The target is a bacterial thioredoxin, a small protein that reduces disulfide bonds in other proteins. The site of interest is an exposed helical face and the loops beside it, and the binder is a nanobody.

Target sequence: MVKDINAEEYEQIKDSKNTVVIDFHATWCGPCKILSPILEELQGEMNDVEFVKLDVDQFPEISGANQVMGVPTVVILKDGEIKERFVGVQPKEVIKEKILAIS

Starting nanobody: QLQLVETGGGLVKPGGSLRLSCVVSGFTDSNVYDAWVRQAPGKELEWVSSIESSNREIYYEDSVKGRFTISTDNAKNTLYLQMSSLKPEDTAVYYCARVDEETWTKVYWGQGTQVTVSS

Predicted structure:
Amino acid sequence: MVKDINAEEYEQIKDSKNTVVIDFHATWCGPCKILSPILEELQGEMNDVEFVKLDVDQFPEISGANQVMGVPTVVILKDGEIKERFVGVQPKEVIKEKILAIS
Amino acid sequence: QLQLVETGGGLVKPGGSLRLSCVVSGFTDSNVYDAWVRQAPGKELEWVSSIESSNREIYYEDSVKGRFTISTDNAKNTLYLQMSSLKPEDTAVYYCARVDEETWTKVYWGQGTQVTVSS
Repeated sequence: MVKDINAEEYEQIKDSKNTVVIDFHATWCGPCKILSPILEELQGEMNDVEFVKLDVDQFPEISGANQVMGVPTVVILKDGEIKERFVGVQPKEVIKEKILAIS
Repeated sequence: QLQLVETGGGLVKPGGSLRLSCVVSGFTDSNVYDAWVRQAPGKELEWVSSIESSNREIYYEDSVKGRFTISTDNAKNTLYLQMSSLKPEDTAVYYCARVDEETWTKVYWGQGTQVTVSS
């Protein structure tokens, strides 16, 4: 299961040496409900990649610091640096290719 | 294996109407999240509408509210999208998608059906 993280966990994940995929989401967000299971599938396929999600209504400061302007927004980190950001739903294979190109 | 097949796409003039159908085979007994998602040429996927069977909640993307209606026919295992007042910006491939509400771990996609709104 892709974990819904809090502020302390976010600060820890930023220091990860793994590729990190952060799904910025909201409970009222229809397209988030399609993206979430896509990321669950990818988590099952990509053991070396950390997948997490973060509720933008609960953590607006973190969302702002990542320049999240709408939901869903996916941010891909490597070595604490943002390497990719996209908004909305993408096909699983497109997301996987983006992650592999960064890893 | 659960399979989804969209039909009903085509060429229509602005202001026209179409009804898309998505027939699901390999039926499951679980509550489901059903959605329509579209992709215009050279654009990202855009979620259009969804319906949840567990609570019958229906949602629409703002640009289609009042013009599109999502519905289901459980006897035929079919999801519909009734589109009216069509605009050129509605031109896209329309996909149906289904997620099992019990797990939320996989999206089943159809092959897509082309909708073209043009004079």

All structures and outcomes here come from computational prediction, and none is an experimental measurement. Residues are numbered sequentially along each chain, not by an antibody scheme.

In the starting complex, the binder's Tyr33, Ala35, Trp47 and Trp109 cover the target's Gly30, Pro31 and Ile34, while its Glu52 and Trp104 meet target Lys33. Binder Val99, Lys106 and Val107 lie along target Pro37 and Glu41, and binder Leu45 rests on the target loop from Val89 to Pro91. Each variant adds one mutation to the parent, meaning the best design so far.

## Variant 1: Thr105 to Ile

Following the mutation of Thr105 to Ile, predicted binding to the target is sharply reduced. In the parent, this CDR3 threonine only grazes the target's Pro37, Glu40 and Glu41. With isoleucine, the binder cannot be placed confidently. Such light contacts do not explain so large a loss, though the hydroxyl may matter to the loop. Thr105 stays.

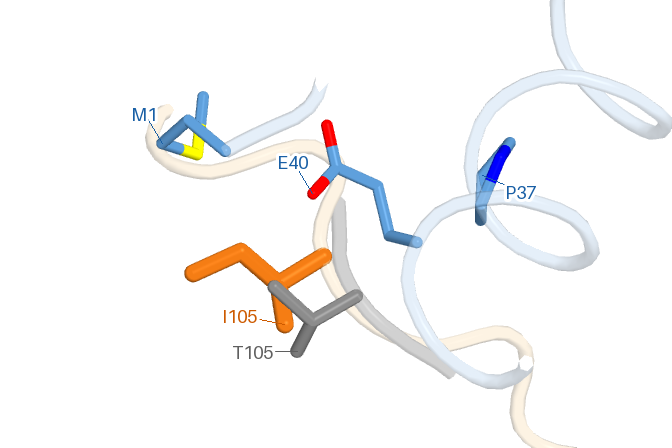
Thr105 to Ile near target Met1, Pro37 and Glu40, with the old side chain in gray, the new one in orange and target residues in blue. Dashes in these pictures mark polar contacts in a single prediction; the text counts only contacts that most of the models share.

## Variant 2: Lys106 to Leu

Introducing Lys106 to Leu greatly decreases the binder's predicted affinity. The CDR3 lysine lies against target Glu41, whereas the leucine variant has no reliable binding arrangement. Lysine probably suits this acidic neighbor because it combines a flexible chain with a positive charge, which leucine lacks. The parent is kept.

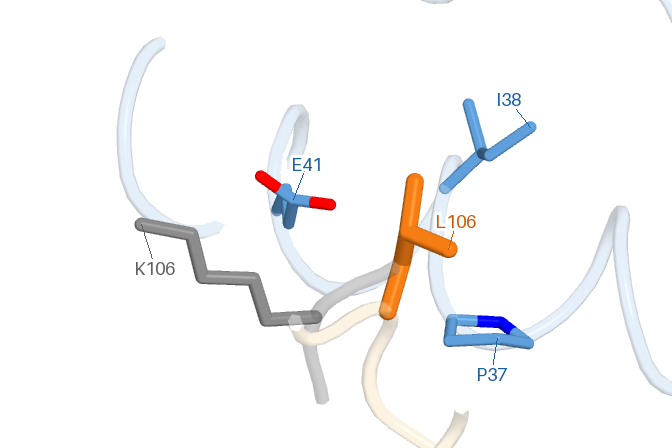
Lys106 to Leu, overlaid on the parent's pose, with target Pro37, Ile38 and Glu41.

## Variant 3: Thr105 to Tyr

Consider Thr105 to Tyr. It is predicted to hurt binding badly. Threonine's glancing contact with target Pro37, Glu40 and Glu41 gives way to an uncertain complex. Tyrosine also has a hydroxyl, so that group alone appears insufficient, at least at the end of a large ring. The mutation is dropped.

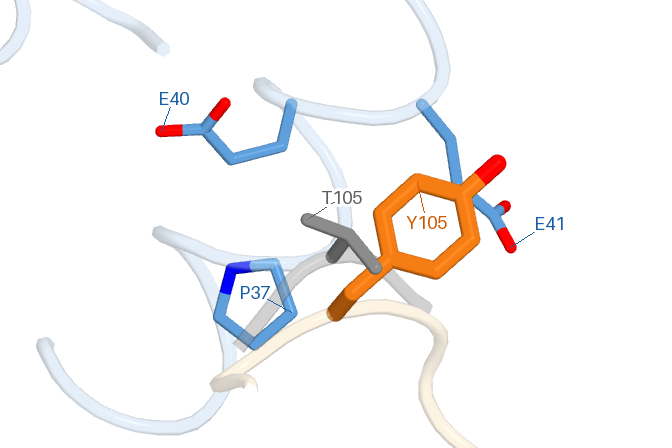
Thr105 to Tyr beside target Pro37, Glu40 and Glu41.

## Variant 4: Asp29 to Phe

If Asp29 is mutated to Phe, binding is expected to go up. Neither residue makes a lasting contact with the target from this CDR1 position, so direct contacts do not explain the gain. Exchanging a small acid for an aromatic ring may change how the loop settles against the nanobody. This variant becomes the parent.

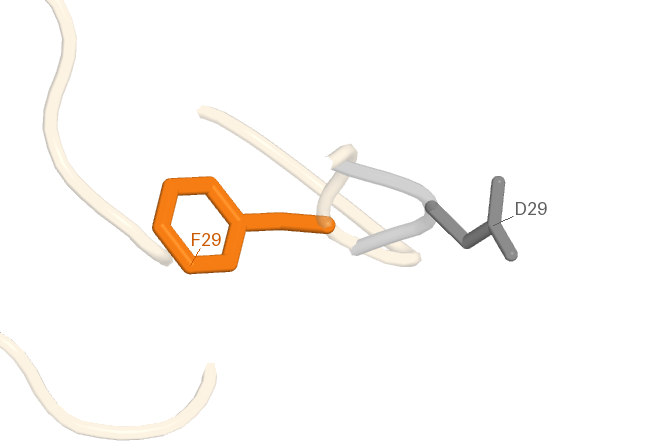
Asp29 to Phe, with no target residue near enough to be drawn.

## Variant 5: Val107 to Arg

Put simply, Val107 to Arg is predicted to make the binder hold on far less tightly. In CDR3, valine rests on target Pro37 while its backbone hydrogen-bonds to target Glu41. With arginine, no dependable complex emerges. A long, charged side chain probably fits poorly where a compact one meets the nonpolar proline ring. Val107 is retained.

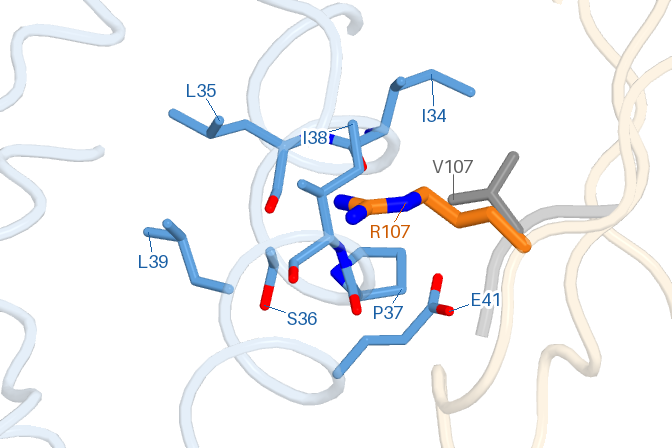
Val107 to Arg, overlaid on the parent's pose, with target residues including Ile34, Pro37, Ile38 and Glu41.

## Variant 6: Tyr33 to Gln

For Tyr33 to Gln, the computed consequence is a large loss of binding. This CDR1 tyrosine presses against target Lys33 and Ile34 and hydrogen-bonds to the backbone of target Gly30. The glutamine variant has no well-defined placement. Glutamine can form hydrogen bonds, but may offer too little nonpolar surface here. The parent stands.

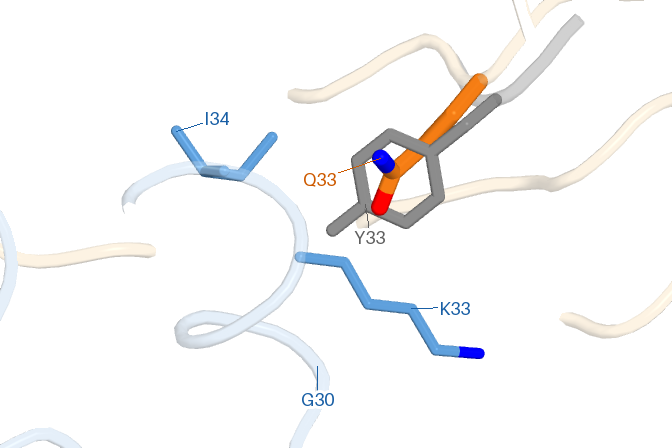
Binder Tyr33 to Gln, with target Gly30, Lys33 and Ile34.

## Variant 7: Tyr33 to Glu

Following the change of Tyr33 to Glu, modelled binding is much weaker. An acid might seem a natural partner for target Lys33, but no trustworthy arrangement replaces tyrosine's contacts with that lysine, Gly30 and Ile34. Burying a charge beside the target's isoleucine is probably costly, and binder Glu52 already pairs with the lysine. The variant is set aside.

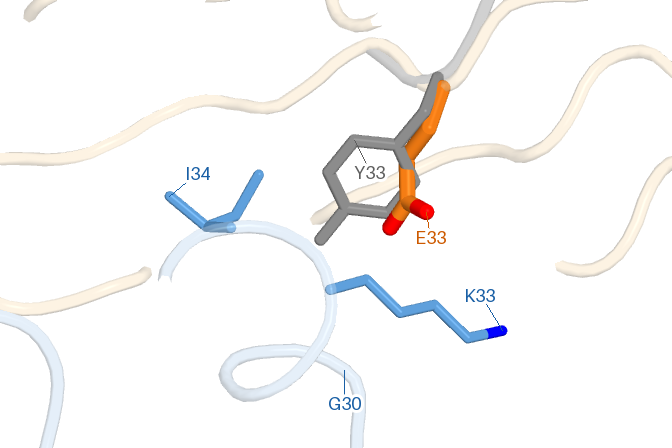
Binder Tyr33 to Glu, with target Gly30, Lys33 and Ile34.

## Variant 8: Val99 to Tyr

Introducing Val99 to Tyr steeply lowers predicted affinity. The CDR3 valine sits against target Pro37, and with tyrosine the binder's position becomes uncertain. Aromatic rings often pack well on proline, but this spot may have room only for a small side chain. The parent keeps Val99.

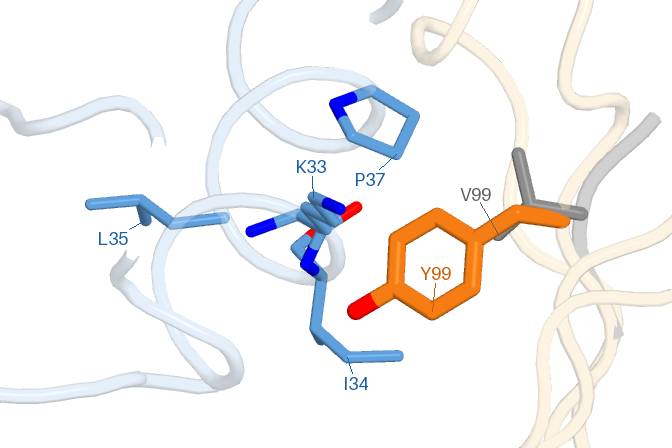
Val99 to Tyr, overlaid on the parent's pose, with target Lys33, Ile34, Leu35 and Pro37.

## Variant 9: Val107 to Thr

Now take Val107 to Thr. It hurts predicted binding. Threonine preserves the backbone hydrogen bond to target Glu41 and adds a hydrogen bond to the backbone of target Ile34, but valine's packing against Pro37 is lost.

The two side chains have nearly the same shape, with a hydroxyl replacing a methyl group. The comparison suggests that nonpolar contact is worth more here than the new bond, since a hydroxyl must give up water to enter an interface. Valine remains.

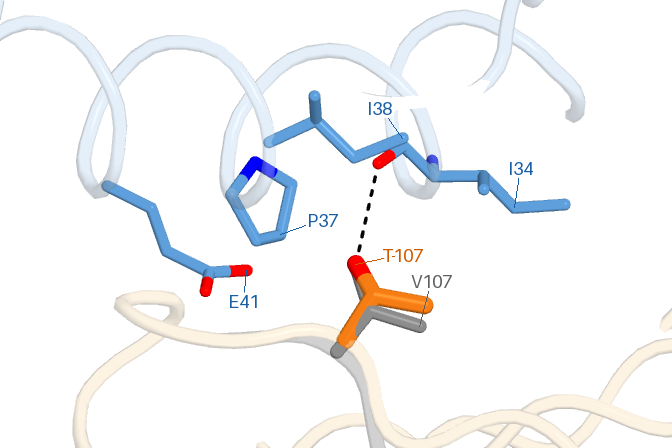
Val107 to Thr among target Ile34, Pro37, Ile38 and Glu41.

## Variant 10: Lys106 to Ile

If Lys106 is changed to Ile, binding is expected to fall a long way. Lysine's contact with target Glu41 gives way to a poorly determined complex. As with leucine, a purely hydrocarbon side chain seems ill matched to this acidic stretch of helix. The parent is unchanged.

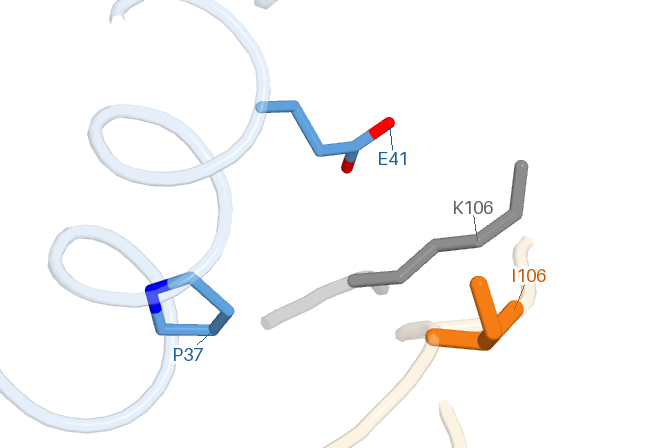
Lys106 to Ile, overlaid on the parent's pose, with target Pro37 and Glu41.

## Variant 11: Ala35 to Ile

In short, Ala35 to Ile makes the modelled binder stick much less tightly. Alanine's methyl group touches target Ile34, while the larger residue leaves the docking unresolved. Both side chains are nonpolar, so size is the likely problem: extra bulk may hold the surfaces apart. Ala35 stays.

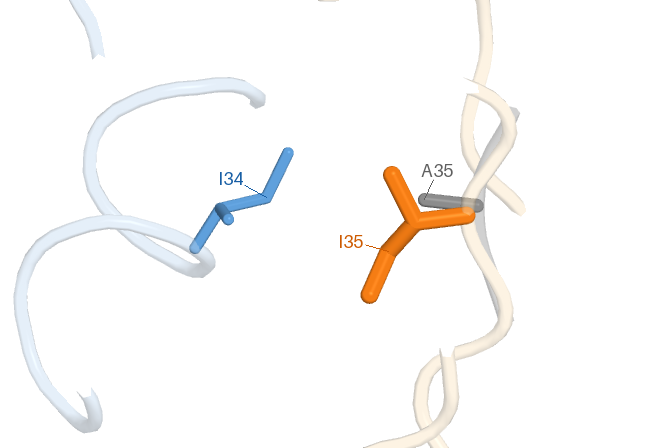
Ala35 to Ile next to target Ile34.

## Variant 12: Tyr33 to Leu

For Tyr33 to Leu, the predicted consequence is a gain in binding. Leucine still lies against target Lys33, but gives up tyrosine's contact with Ile34 and its hydrogen bond to Gly30. Elsewhere, binder Glu44 loses its hydrogen bond and packing with target Gln90.

These losses do not explain an improvement. Set beside glutamine and glutamate, however, leucine suggests that nonpolar fit against the lysine's carbon chain matters more than hydrogen bonding. The new parent carries Phe29 and Leu33.

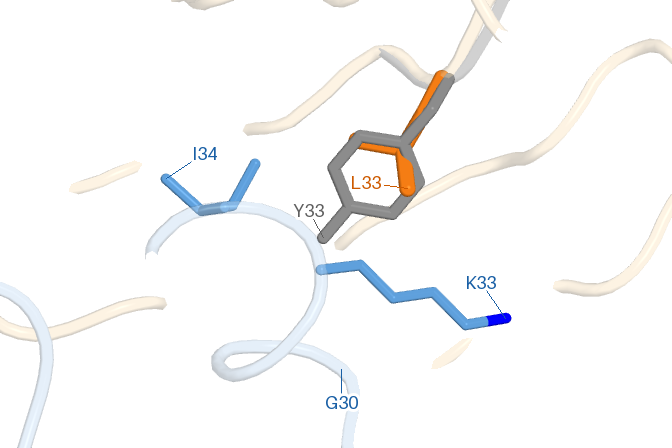
Binder Tyr33 to Leu, with target Gly30, Lys33 and Ile34.

## Variant 13: Lys106 to Glu

Following the mutation of Lys106 to Glu, computed binding is severely reduced. Where lysine leans on target Glu41, the variant finds no convincing fit. Repulsion between the two acids is plausible, and loss of positive charge would also account for the leucine and isoleucine results. Lysine is kept.

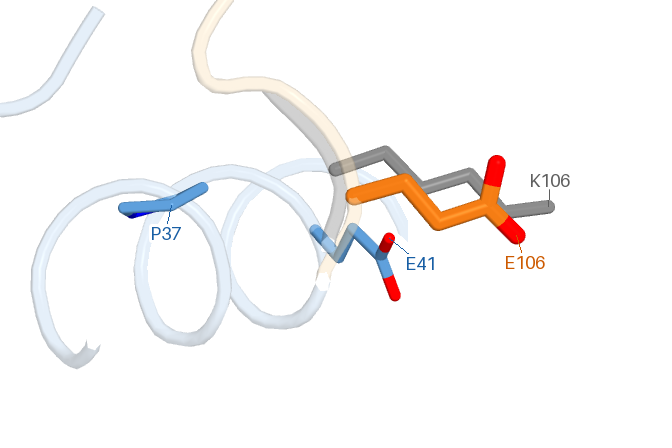
Lys106 to Glu near target Pro37 and Glu41.

## Variant 14: Trp104 to Leu

Introducing Trp104 to Leu greatly decreases expected affinity. The CDR3 tryptophan lies against target Lys33, whereas leucine only brushes target Ser36, Pro37 and Glu40. Hydrogen bonds appear between binder Glu44 and target Gln90, and between the backbone of binder Val107 and target Glu41. They apparently cannot make up for losing the broad ring against the lysine, and Trp104 stays.

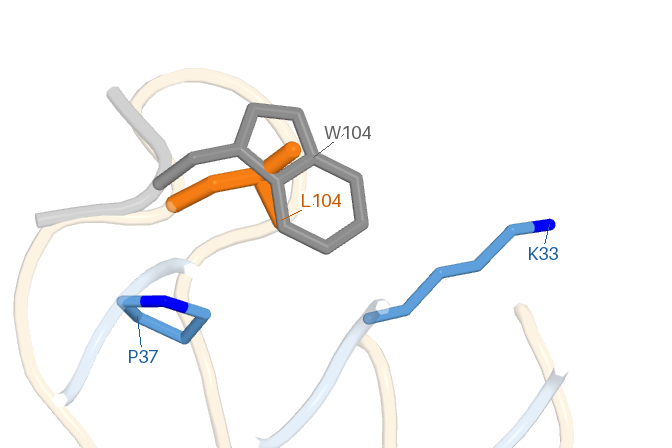
Trp104 to Leu with target Lys33 and Pro37.

## Variant 15: Thr105 to Gly

Let's look at Thr105 to Gly. It does great harm to predicted binding. Removing the side chain that skims target Pro37, Glu40 and Glu41 leaves the binding mode in doubt. Because larger and smaller replacements both fare poorly, threonine may help shape CDR3 and position the residues on either side. The mutation is not carried forward.

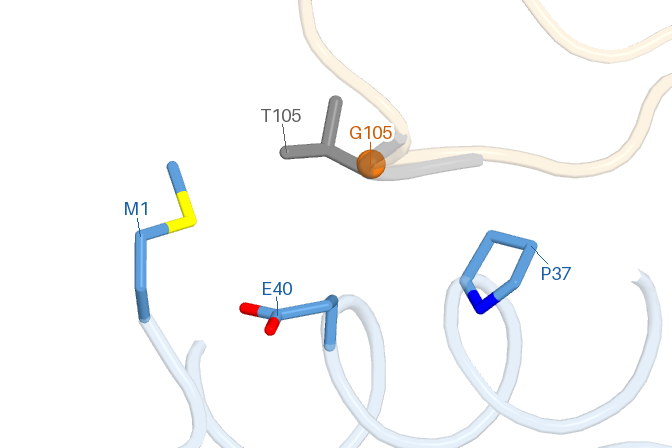
Thr105 to Gly, overlaid on the parent's pose, with target Met1, Pro37 and Glu40.

## Variant 16: Leu33 to Ile

If Leu33 is mutated to Ile, binding is predicted to drop steeply. Leucine contacts target Lys33, but its isomer yields no reliable complex. Isoleucine branches closer to the backbone, which changes the space it fills. The position therefore seems to select for shape as well as nonpolar character. The parent retains Leu33.

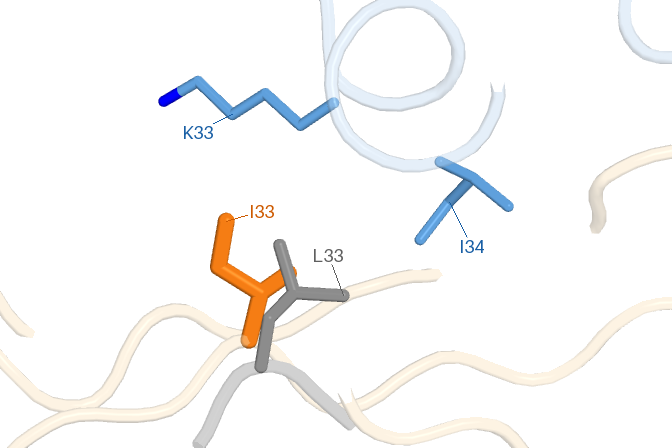
Binder Leu33 to Ile, with target Lys33 and Ile34.

## Variant 17: Lys106 to Val

Put simply, Lys106 to Val leaves the binder with a far weaker predicted grip. Lysine reaches target Glu41, while the valine variant cannot be positioned with any certainty. Valine is shorter and, like the other replacements here, lacks the positive charge, so both reach and charge may count. The parent stands.

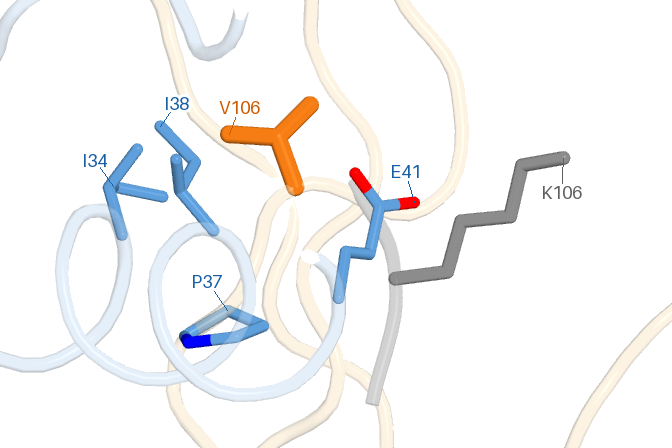
Lys106 to Val, overlaid on the parent's pose, with target Ile34, Pro37, Ile38 and Glu41.

## Variant 18: Val99 to His

For Val99 to His, the modelled result is a large loss of binding. Valine's contact with target Pro37 is replaced by an ill-defined interface. Histidine, like tyrosine, is bulkier and more polar than valine, which supports a preference for a compact hydrocarbon here. Val99 is kept.

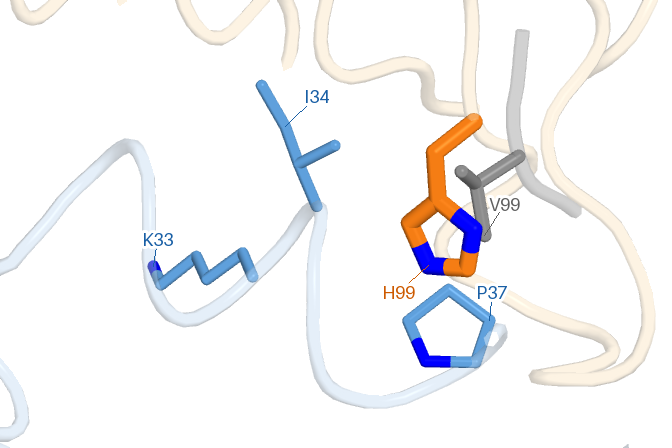
Val99 to His with target Lys33, Ile34 and Pro37.

## Variant 19: Tyr59 to Pro

Following the mutation of Tyr59 to Pro, predicted binding is enhanced. This CDR2 tyrosine makes only faint contact with target Lys33, and proline has no consistent contact with the target, so the contacts leave the gain unexplained. Proline restricts the backbone and might steady the region around binder Glu52. This variant becomes the parent.

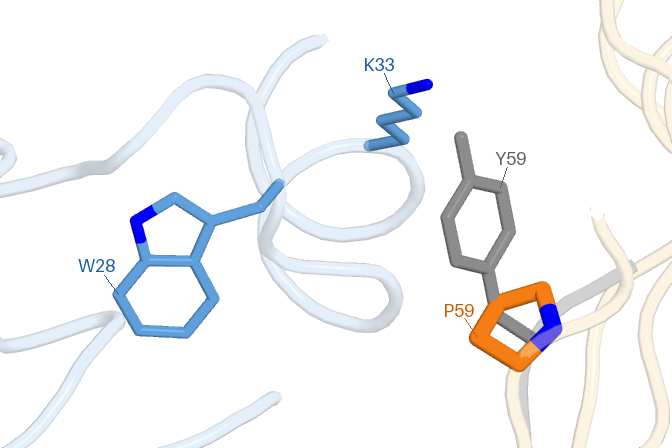
Tyr59 to Pro with target Trp28 and Lys33.

## What this target wants from a binder

The best design combines Asp29 to Phe, Tyr33 to Leu and Tyr59 to Pro. Its interface is modelled with confidence, and its predicted binding is far better than that of the start.

Final nanobody: QLQLVETGGGLVKPGGSLRLSCVVSGFTFSNVLDAWVRQAPGKELEWVSSIESSNREIPYEDSVKGRFTISTDNAKNTLYLQMSSLKPEDTAVYYCARVDEETWTKVYWGQGTQVTVSS

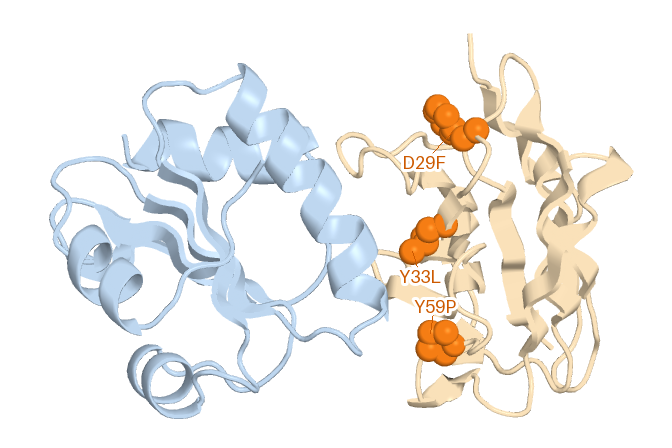
The whole final complex, with the target in pale blue, the binder in pale orange and the side chains that differ from the start as orange spheres.

The predictions favor compact, nonpolar side chains along the target helix: binder Ala35 against Ile34, Val99 against Pro37, and Val107 against Pro37 and Ile38. Around target Lys33, they favor the shape of binder Leu33 and the broad ring of Trp104. Beside target Glu41 they prefer the long, positive Lys106, with Thr105 preserved next to it. Binder Phe29 and Pro59 appear to help indirectly.

Other binder residues contribute contacts but are not varied, so their preferences are untested. Glu52 forms a salt bridge with target Lys33. From the framework, Trp47 covers target Gly30 and Pro31, Trp109 meets Ile34, Leu45 rests on Val89 to Pro91, and Glu44 hydrogen-bonds to Gln90.

The predictions argue against added bulk at binder positions 35 and 99, polar or charged residues at 107, a smaller residue at 104, and replacing Thr105 or Lys106. At position 33 they disfavor glutamine, glutamate and even isoleucine. Overall, they reward closely fitted nonpolar packing and a suitably placed charge more than additional hydrogen bonds.